# Tuning a nanobody against a bacterial nuclear transport factor 2 family protein

Target, a bacterial nuclear transport factor 2 family protein: MTHSLLVPVFAASVLLASCSSTNVAPSPDPRAELLALHEEAMRAHRESSADLLLRADAPDYVSANRGQITQPSLDVRRERFRQYLGTTRFSEYIDVVPPIVRVSDDGSLGWVIVQVRATGVQTTQEGGSKPLAFESAWIELYERREGSWYRIGNVSNFRP

Starting nanobody, numbered sequentially along the chain: QVQLQESGGGLVQAGGSLRLSCAASGTTLSDFDVGWYRQAPGKEREFVATIFPTGATNYADSVKGRFTISRDNAKNTVYLQMNSLKPEDTAVYYCAVGDLPFMDFFYWGQGTQVTVSS

Here is the predicted structure of the unmutated complex.
Amino acid sequence: MTHSLLVPVFAASVLLASCSSTNVAPSPDPRAELLALHEEAMRAHRESSADLLLRADAPDYVSANRGQITQPSLDVRRERFRQYLGTTRFSEYIDVVPPIVRVSDDGSLGWVIVQVRATGVQTTQEGGSKPLAFESAWIELYERREGSWYRIGNVSNFRP
Amino acid sequence: QVQLQESGGGLVQAGGSLRLSCAASGTTLSDFDVGWYRQAPGKEREFVATIFPTGATNYADSVKGRFTISRDNAKNTVYLQMNSLKPEDTAVYYCAVGDLPFMDFFYWGQGTQVTVSS
């Protein structure tokens, strides 16, 4: 009679750290961080805040749209968004599908693919208003630099 | 490819008028917002005026009532009518093209000099 009884001793070692005030919090999920940045940008449009919209922009930002590559300075981007958002009041600025969020295996790169519908009005200096409506899709590119996410560029596809 | 050509700058006495033009090739300006910016020597570039695809316009406070931005779609050209010019309007004037939904897309012209003598 051969008794082969392997009983694995399951020892659940729960190491409770001392009640010091500095428990190490888990690093945020990088996908959740990028989604939060997208949601912040959506809110910035609804609030007409160029500073909030550009908060995470890198100074080396590159855009590709309509077959052209552009690399505007951060100052140029900020002033342009300030004028656009200051003239525009959105009644709708929404994701029409859930954002697609991806991160590289090493967590250093990320991208967010979105499709947005916008409806609103733009005001003239004389107090009149003009309707604005569009739908667009783009890829926003992110790089993690010294523990923070920076927007480094976009590729956009605008419905003609 | 997109090319922007500014014209209409020059020397004018204070109180005079100039009309700047921004003509585009390689794109249809009516699909974009178009802006005028200016830069005086030793100063940062500043916003002057914008016209959006909707036809809405916006102006810097310093030029309101004196400057008018307009668009001629048949000529694929945007204009800046500058009236009641002042010495402080002296600058290089640039047109810039952006894509309305993304606001981060710029083409720039080479600029045209405006000089207002007192």
């Amino acid at each position: 009679m051969t008794h082969s009884l392997l009983v694995p001793v399951f020892a659940a070692s729960v190491l409770l750290a001392s009640c010091s005030s500095t428990n190490v919090a888990p690093s945020p999920d990088p996908r959740a961080e990028l989604l939060a940045l997208h949601e912040e940008a959506m809110r910035a449009h609804r609030e007409s805040s160029a500073d909030l919209l550009l908060r995470a922009d890198a100074p080396d930002y590159v855009s590709a749209n309509r077959g052209q590559i552009t690399q505007p300075s951060l100052d140029v981007r900020r002033e342009r968004f300030r004028q656009y958002l200051g003239t525009t009041r959105f009644s709708e600025y929404i994701d029409v599908v859930p954002p697609i969020v991806r991160v590289s295996d090493d967590g250093s790169l990320g991208w967010v693919i979105v499709q947005v519908r916008a409806t609103g009005v733009q005001t003239t200096q004389e107090g009149g208003s003009k309707p604005l409506a569009f739908e667009s899709a783009w890829i926003e590119l992110y790089e993690r630099r010294e523990g923070s996410w920076y927007r480094i560029g976009n590729v956009s596809n605008f419905r003609p | 490819q997109v090319q922007l050509q500014e014209s209409g700058g020059g020397l004018v006495q204070a109180g005079g008028s100039l009309r700047l033009s921004c003509a585009a090739s390689g794109t249809t300006l009516s699909d974009f917002d178009v802006g005028w910016y200016r830069q005086a020597p030793g100063k940062e570039r500043e916003f002057v005026a914008t016209i959006f695809p909707t036809g809405a316009t916006n102006y810097a406070d310093s030029v309101k009532g004196r400057f008018t931005i307009s668009r001629d779609n048949a000529k694929n050209t945007v204009y800046l009518q500058m009236n009641s010019l002042k010495p402080e309007d002296t600058a290089v004037y640039y047109c810039a093209v952006g894509d309305l939904p993304f606001m981060d897309f710029f083409y720039w012209g080479q600029g045209t000099q405006v000089t207002v003598s007192s």

All structures and binding outcomes here were computed predictions, not measurements.

## 1. p.Ala56Val

The first replacement enlarged Ala56, a CDR2 residue resting against the target's Gln122. It made for a better predicted binder, and this mutant became the incumbent. Val56 also reached target Thr123, Thr124 and Lys130, so its two extra methyl groups probably covered surface that alanine had left bare.

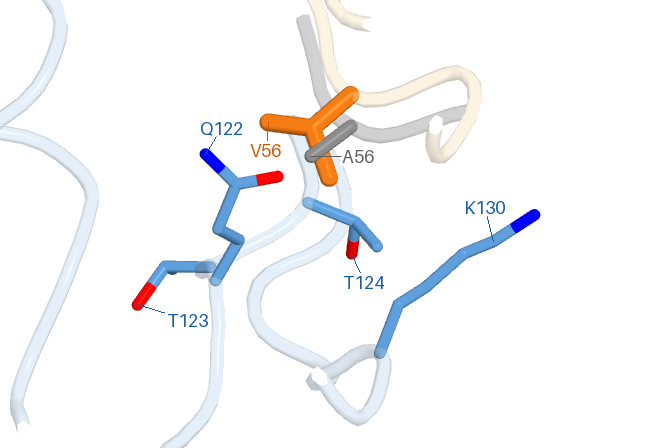
p.Ala56Val, with the old side chain gray, the new one orange, and target Gln122, Thr123, Thr124 and Lys130 blue. Here and below, any dashes link polar atoms that lie close in one sampled model; a bond that most other predictions lack is treated as absent in the text.

## 2. p.Phe52Val and p.Asp99His

Phe52 in CDR2 lay against target Tyr84 and Gln122. Asp99 in CDR3 made a salt bridge with target Arg66 and a backbone hydrogen bond to Arg80. Predicted binding was far worse than that of the incumbent. No reliable pose emerged, and losing the ring, the charge or both could have been responsible.

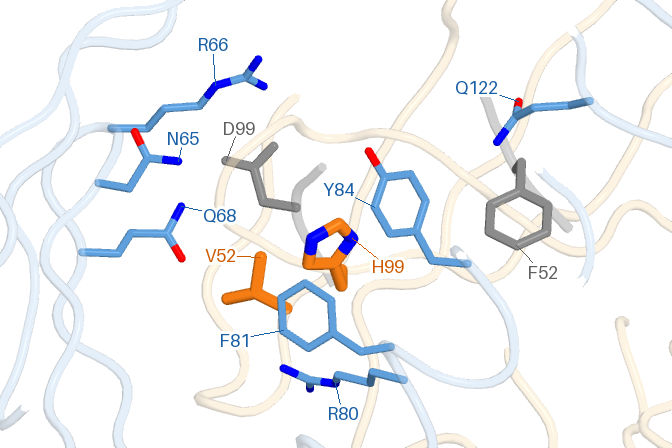
p.Phe52Val and p.Asp99His with target Arg66, Arg80, Tyr84 and Gln122.

## 3. p.Asp31Ser and p.Phe52Leu

Asp31 in CDR1 had no steady partner, while Phe52 leaned on target Tyr84 and Gln122. The mutant was predicted to underperform the incumbent badly and could not be placed with confidence. Leucine may be a poor substitute for a flat ring, though the serine's effect was not separated.

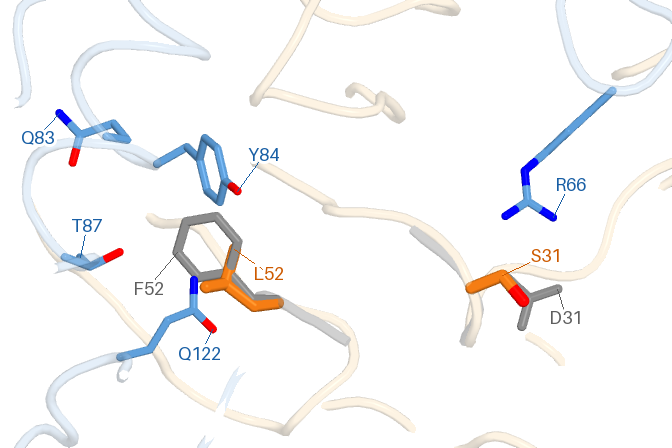
p.Asp31Ser and p.Phe52Leu overlaid on the earlier pose, near target Arg66, Tyr84 and Gln122.

## 4. p.Asp104Glu

Asp104 in CDR3 touched target Ser63 and Pro72 and formed a salt bridge with Arg77. Per the model, lengthening it by one carbon probably did not alter affinity, so aspartate stayed. Glu104 instead met target Asn65 and hydrogen-bonded to Ser156, while binder Met103 lost its backbone bond to target Arg80. Gains and losses apparently balanced.

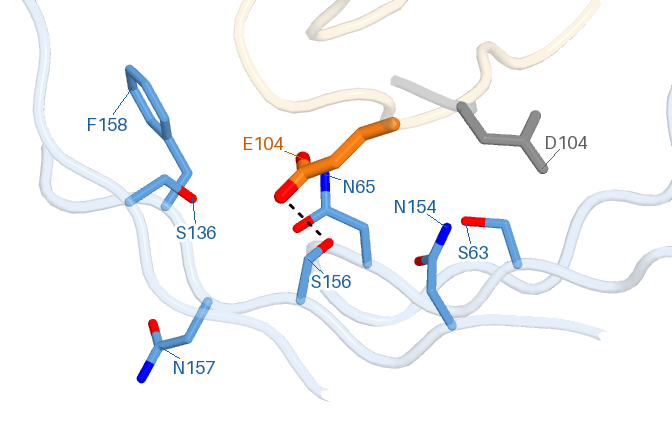
p.Asp104Glu with target Ser63, Asn65 and Ser156.

## 5. p.Phe52Tyr and p.Phe105Tyr

Two binder rings each gained a hydroxyl: Phe52, against target Tyr84 and Gln122, and Phe105 in CDR3, which grazed target Thr70. Predicted binding strength grew, and both replacements were kept. Tyr52 retained its packing and hydrogen-bonded to the backbone of target Tyr84, while Tyr105 settled against target Arg80. Either new contact could have helped.

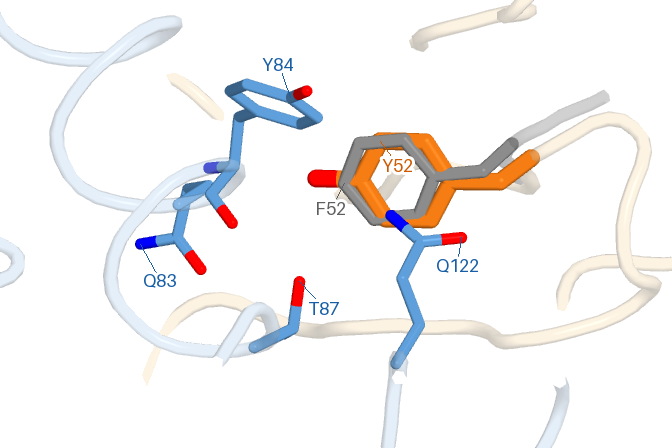
p.Phe52Tyr with target Gln83, Tyr84, Thr87 and Gln122.

## 6. p.Asp99Leu and p.Tyr107Phe

In CDR3, Asp99 paired with target Arg66, and Tyr107 lay against target Gln68. Replacing both made for a far worse predicted binder, with no trustworthy pose. Leucine is close to aspartate in size but cannot form a salt bridge, a plausible cause, although the missing hydroxyl may also have mattered.

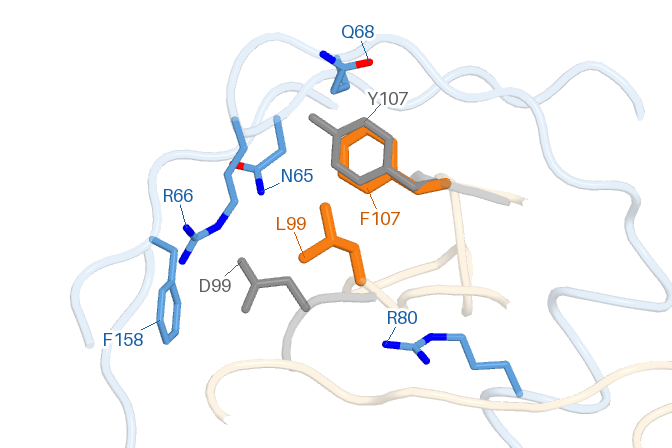
p.Asp99Leu and p.Tyr107Phe overlaid on the earlier pose, near target Asn65, Arg66 and Gln68.

## 7. p.Asn58Asp

Asn58 in CDR2 hydrogen-bonded to target Gln83 and touched Thr87. With aspartate there, computed binding was far worse than the incumbent's, and the pose was uncertain. The two side chains have nearly the same shape, which suggests that negative charge was unwelcome beside these neutral target residues.

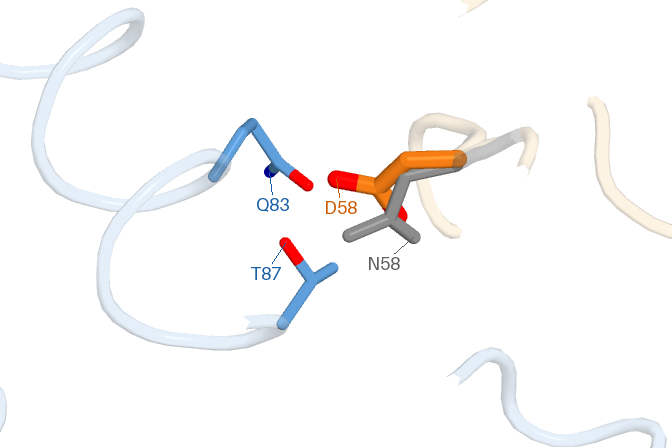
p.Asn58Asp overlaid on the earlier pose, near target Gln83 and Thr87.

## 8. p.Pro53His and p.Thr57Asn

Neither Pro53 nor Thr57 in CDR2 had a lasting target contact. The mutant was predicted to outbind the incumbent and took its place. His53 only brushed target Leu132, and Asn57 target Gln125. In CDR3, however, Pro101, Phe102 and Met103 gained packing against target Trp138, Asn154 and Arg80, respectively. Some contacts disappeared, including the salt bridge from binder Asp33 to target Arg80. The benefit may have come indirectly, through resettling of the loops.

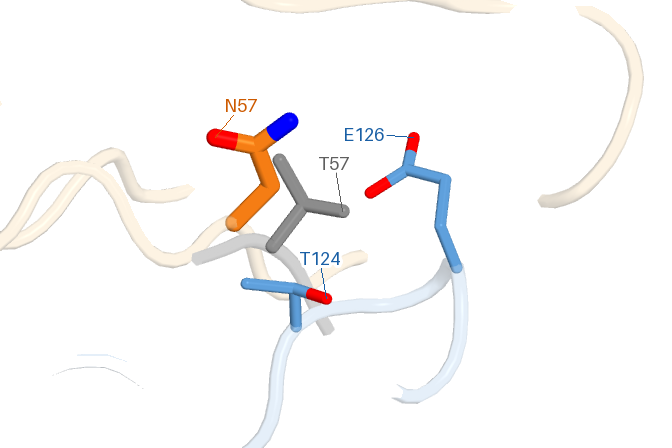
p.Thr57Asn with target Thr124 and Glu126.

## 9. p.Val56Asn and p.Tyr59Lys

Val56 covered target Gln122, Thr123, Thr124 and Lys130, and its CDR2 neighbour Tyr59 touched target Gln125. Per the model, these replacements probably lowered affinity sharply, leaving no dependable pose. Trading two packing side chains for an amide and a charge may have made this surface costlier to bury.

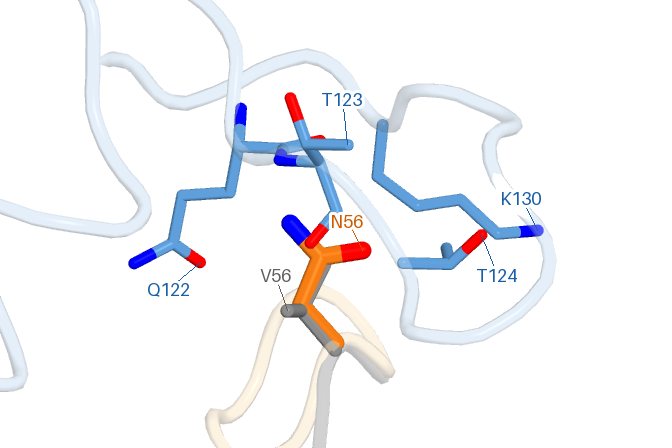
p.Val56Asn overlaid on the earlier pose, near target Gln122, Thr123, Thr124 and Lys130.

## 10. p.Tyr52Val

Binder Tyr52 sat against target Tyr84 and Gln122 and bonded to the former's backbone. With valine, predicted binding strength shrank drastically, and no convincing pose was found. This mutant isolated position 52: a short, branched side chain probably could not span the surface that a ring covered.

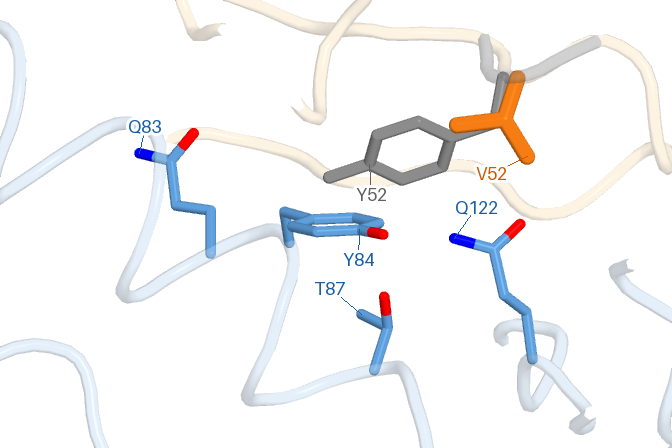
p.Tyr52Val overlaid on the earlier pose, near target Tyr84 and Gln122.

## 11. p.Thr54Ser and p.Leu100Ile

Thr54 in CDR2 hydrogen-bonded to target Gln122 and nestled against it and Leu132. Leu100 in CDR3 touched target Tyr84 and Leu132. The replacements made for a worse predicted binder and were dropped. Ser54 kept the hydrogen bond but lost the packing, while Ile100 added target Phe134 and Phe158. Threonine's methyl may have been worth more than those additions, or isoleucine's branching may have strained the loop.

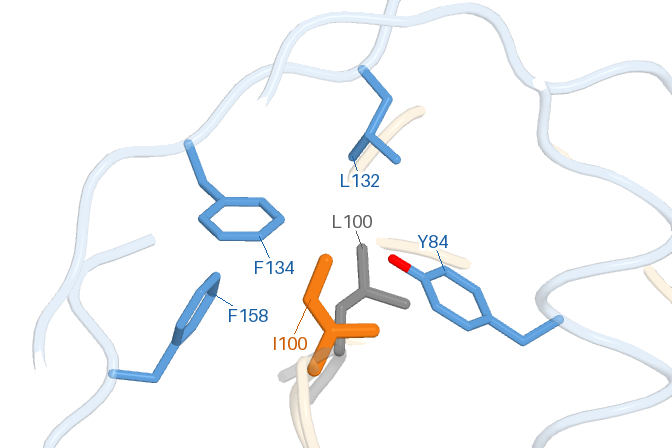
p.Leu100Ile with target Tyr84, Leu132, Phe134 and Phe158.

## 12. p.Asp33Asn

By now, Asp33 in CDR1 had no steady target partner. Predicted binding with the neutral amide was better than the incumbent's, and it was carried forward. Asn33 made no lasting contact either, though binder Phe102 gained one with target Glu140. Local contacts did not explain the improvement; shedding an unpaired charge may have helped.

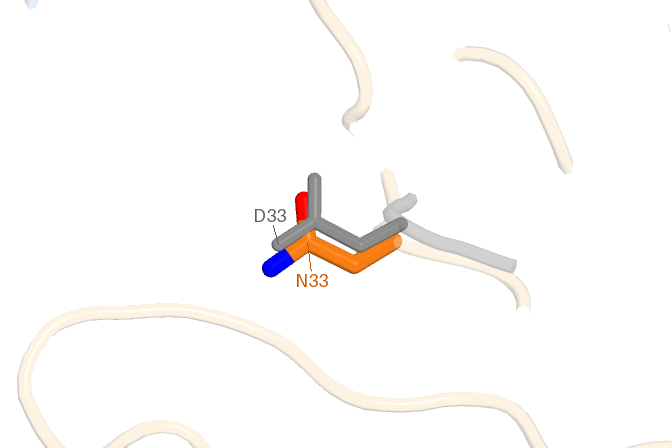
p.Asp33Asn, with no target residue close enough to draw.

## 13. p.Asn58Leu

In this incumbent, Asn58 only skimmed target Gln83 and Thr87. The leucine mutant was predicted to outbind it and became the new incumbent. Leu58 packed against both residues and target Gln125. Even polar side chains offer carbon surfaces, which may explain why leucine suited a spot where aspartate had fared so poorly.

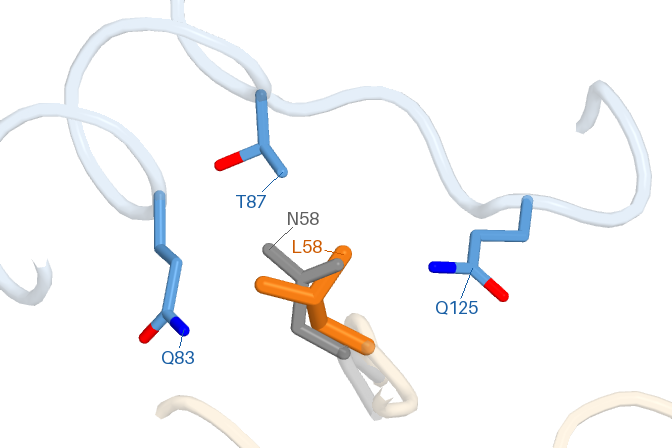
p.Asn58Leu with target Gln83, Thr87 and Gln125.

## 14. p.Tyr52Phe and p.Phe106Gly

Tyr52 still engaged target Tyr84 and Gln122, and Phe106 in CDR3 lay across target Asn65, Arg66 and Gln68. Per the model, the replacements probably lowered affinity, so neither was kept. Phe52 preserved the packing without the hydrogen bond, whereas Gly106 scarcely reached target Gln68 and Thr70. Removing a whole ring and loosening the backbone seemed the likelier cost.

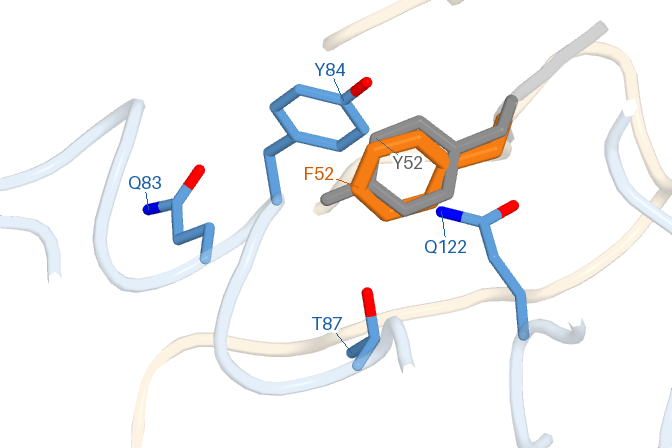
p.Tyr52Phe in the double mutant, with target Tyr84 and Gln122.

## 15. p.Tyr52Phe

This mutant removed only the Tyr52 hydroxyl, which bonded to the backbone of target Tyr84. Predicted binding strength persisted, and the incumbent stayed. Phe52 still met target Tyr84 and Gln122, so the ring apparently mattered more than the hydrogen bond. That implicated p.Phe106Gly in the previous loss.

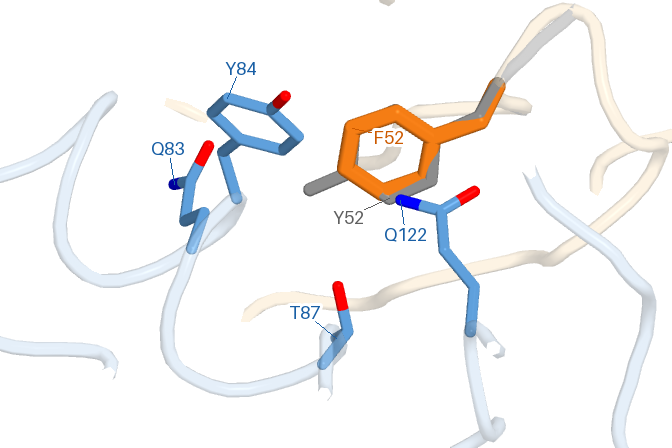
p.Tyr52Phe with target Gln83, Tyr84, Thr87 and Gln122.

## 16. p.Asp99Arg

Binder Asp99 formed a salt bridge with target Arg66, hydrogen-bonded to Asn65 and touched Phe158. Reversing its charge made for a far worse predicted binder, with no credible pose. Repulsion from target Arg66 was plausible, but the histidine and leucine mutants had also fared badly, suggesting the missing carboxylate as a shared cause.

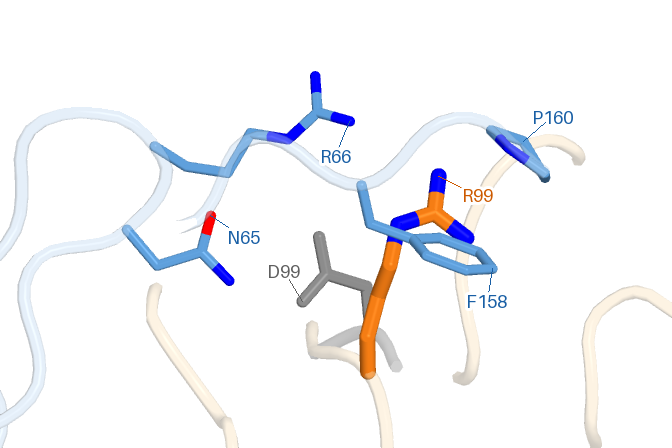
p.Asp99Arg overlaid on the earlier pose, near target Asn65, Arg66 and Phe158.

## 17. p.Asn57Ser and p.Pro101Gly

Asn57 in CDR2 grazed target Gln125, and Pro101 in CDR3 rested on target Trp138. Modelled binding after both replacements was far worse than the incumbent's. The nanobody adopted a different pose, with no steady contact from Ser57 and only glancing ones from Gly101 to target Tyr93, Ser136, Trp138 and Ser156. Proline's rigidity may have held CDR3 in shape, though it was not tested alone.

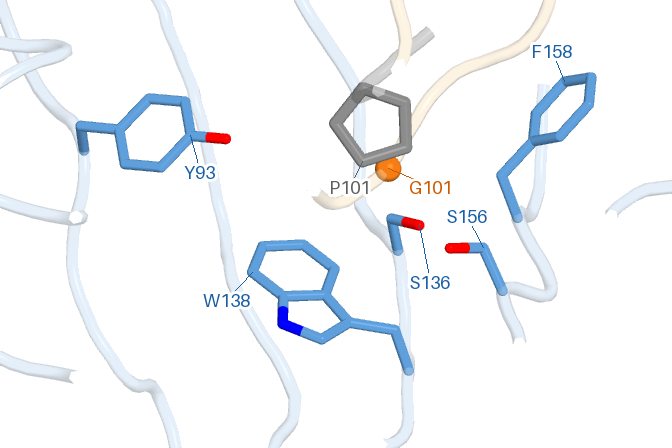
p.Pro101Gly with target Tyr93, Ser136, Trp138 and Ser156.

## 18. p.His53Phe

His53 in CDR2 now lay against target Phe158. The phenylalanine mutant was predicted to match the incumbent, so histidine stayed. Phe53 touched target Leu132, Phe158 and Pro160, but this wider hydrophobic contact brought no clear gain.

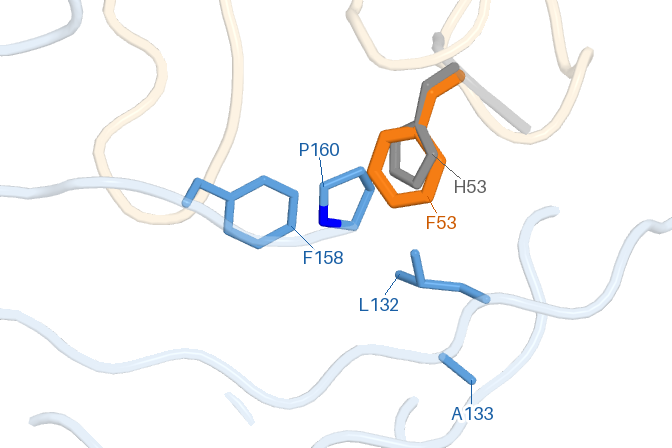
p.His53Phe with target Leu132, Phe158 and Pro160.

## The final design and what the target wants

Mutant 13 was the best overall, with far better predicted binding than the start. It carried p.Asp33Asn, p.Phe52Tyr, p.Pro53His, p.Ala56Val, p.Thr57Asn, p.Asn58Leu and p.Phe105Tyr.

Final sequence: QVQLQESGGGLVQAGGSLRLSCAASGTTLSDFNVGWYRQAPGKEREFVATIYHTGVNLYADSVKGRFTISRDNAKNTVYLQMNSLKPEDTAVYYCAVGDLPFMDYFYWGQGTQVTVSS

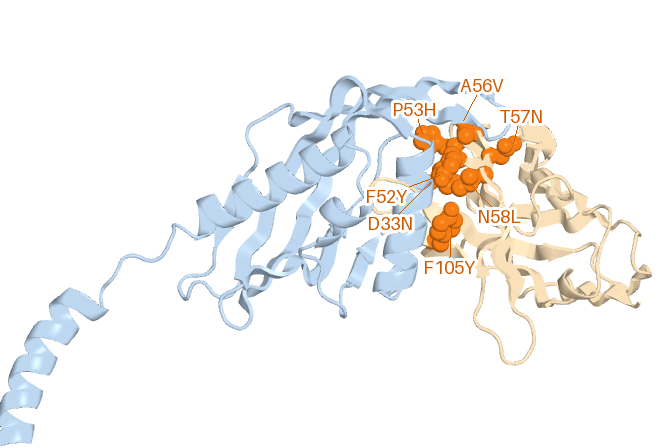
The final complex, with the target pale blue, the binder pale orange and the changed side chains as orange spheres.

In the binder's CDR2, the predictions favored packing: an aromatic ring at 52 against target Tyr84 and Gln122, valine at 56 against target Gln122 to Thr124 and Lys130, and leucine at 58 against target Gln83, Thr87 and Gln125. In CDR1, they preferred asparagine to an unpaired aspartate at 33.

In CDR3, they favored keeping Asp99 opposite target Arg66 and the Phe106 ring across target Asn65, Arg66 and Gln68. Binder Leu100 to Met103 supplied hydrophobic side chains for the target's aromatic surface, including Tyr84, Phe134 and Trp138. Phenylalanine at binder position 53 and glutamate at 104 were tolerated without benefit.

The predictions argued against losing the ring at binder position 52 or 106, putting an acid at 58, or removing the one at 99. On evidence from paired replacements only, they also discouraged serine at 54, asparagine at 56 and glycine at 101.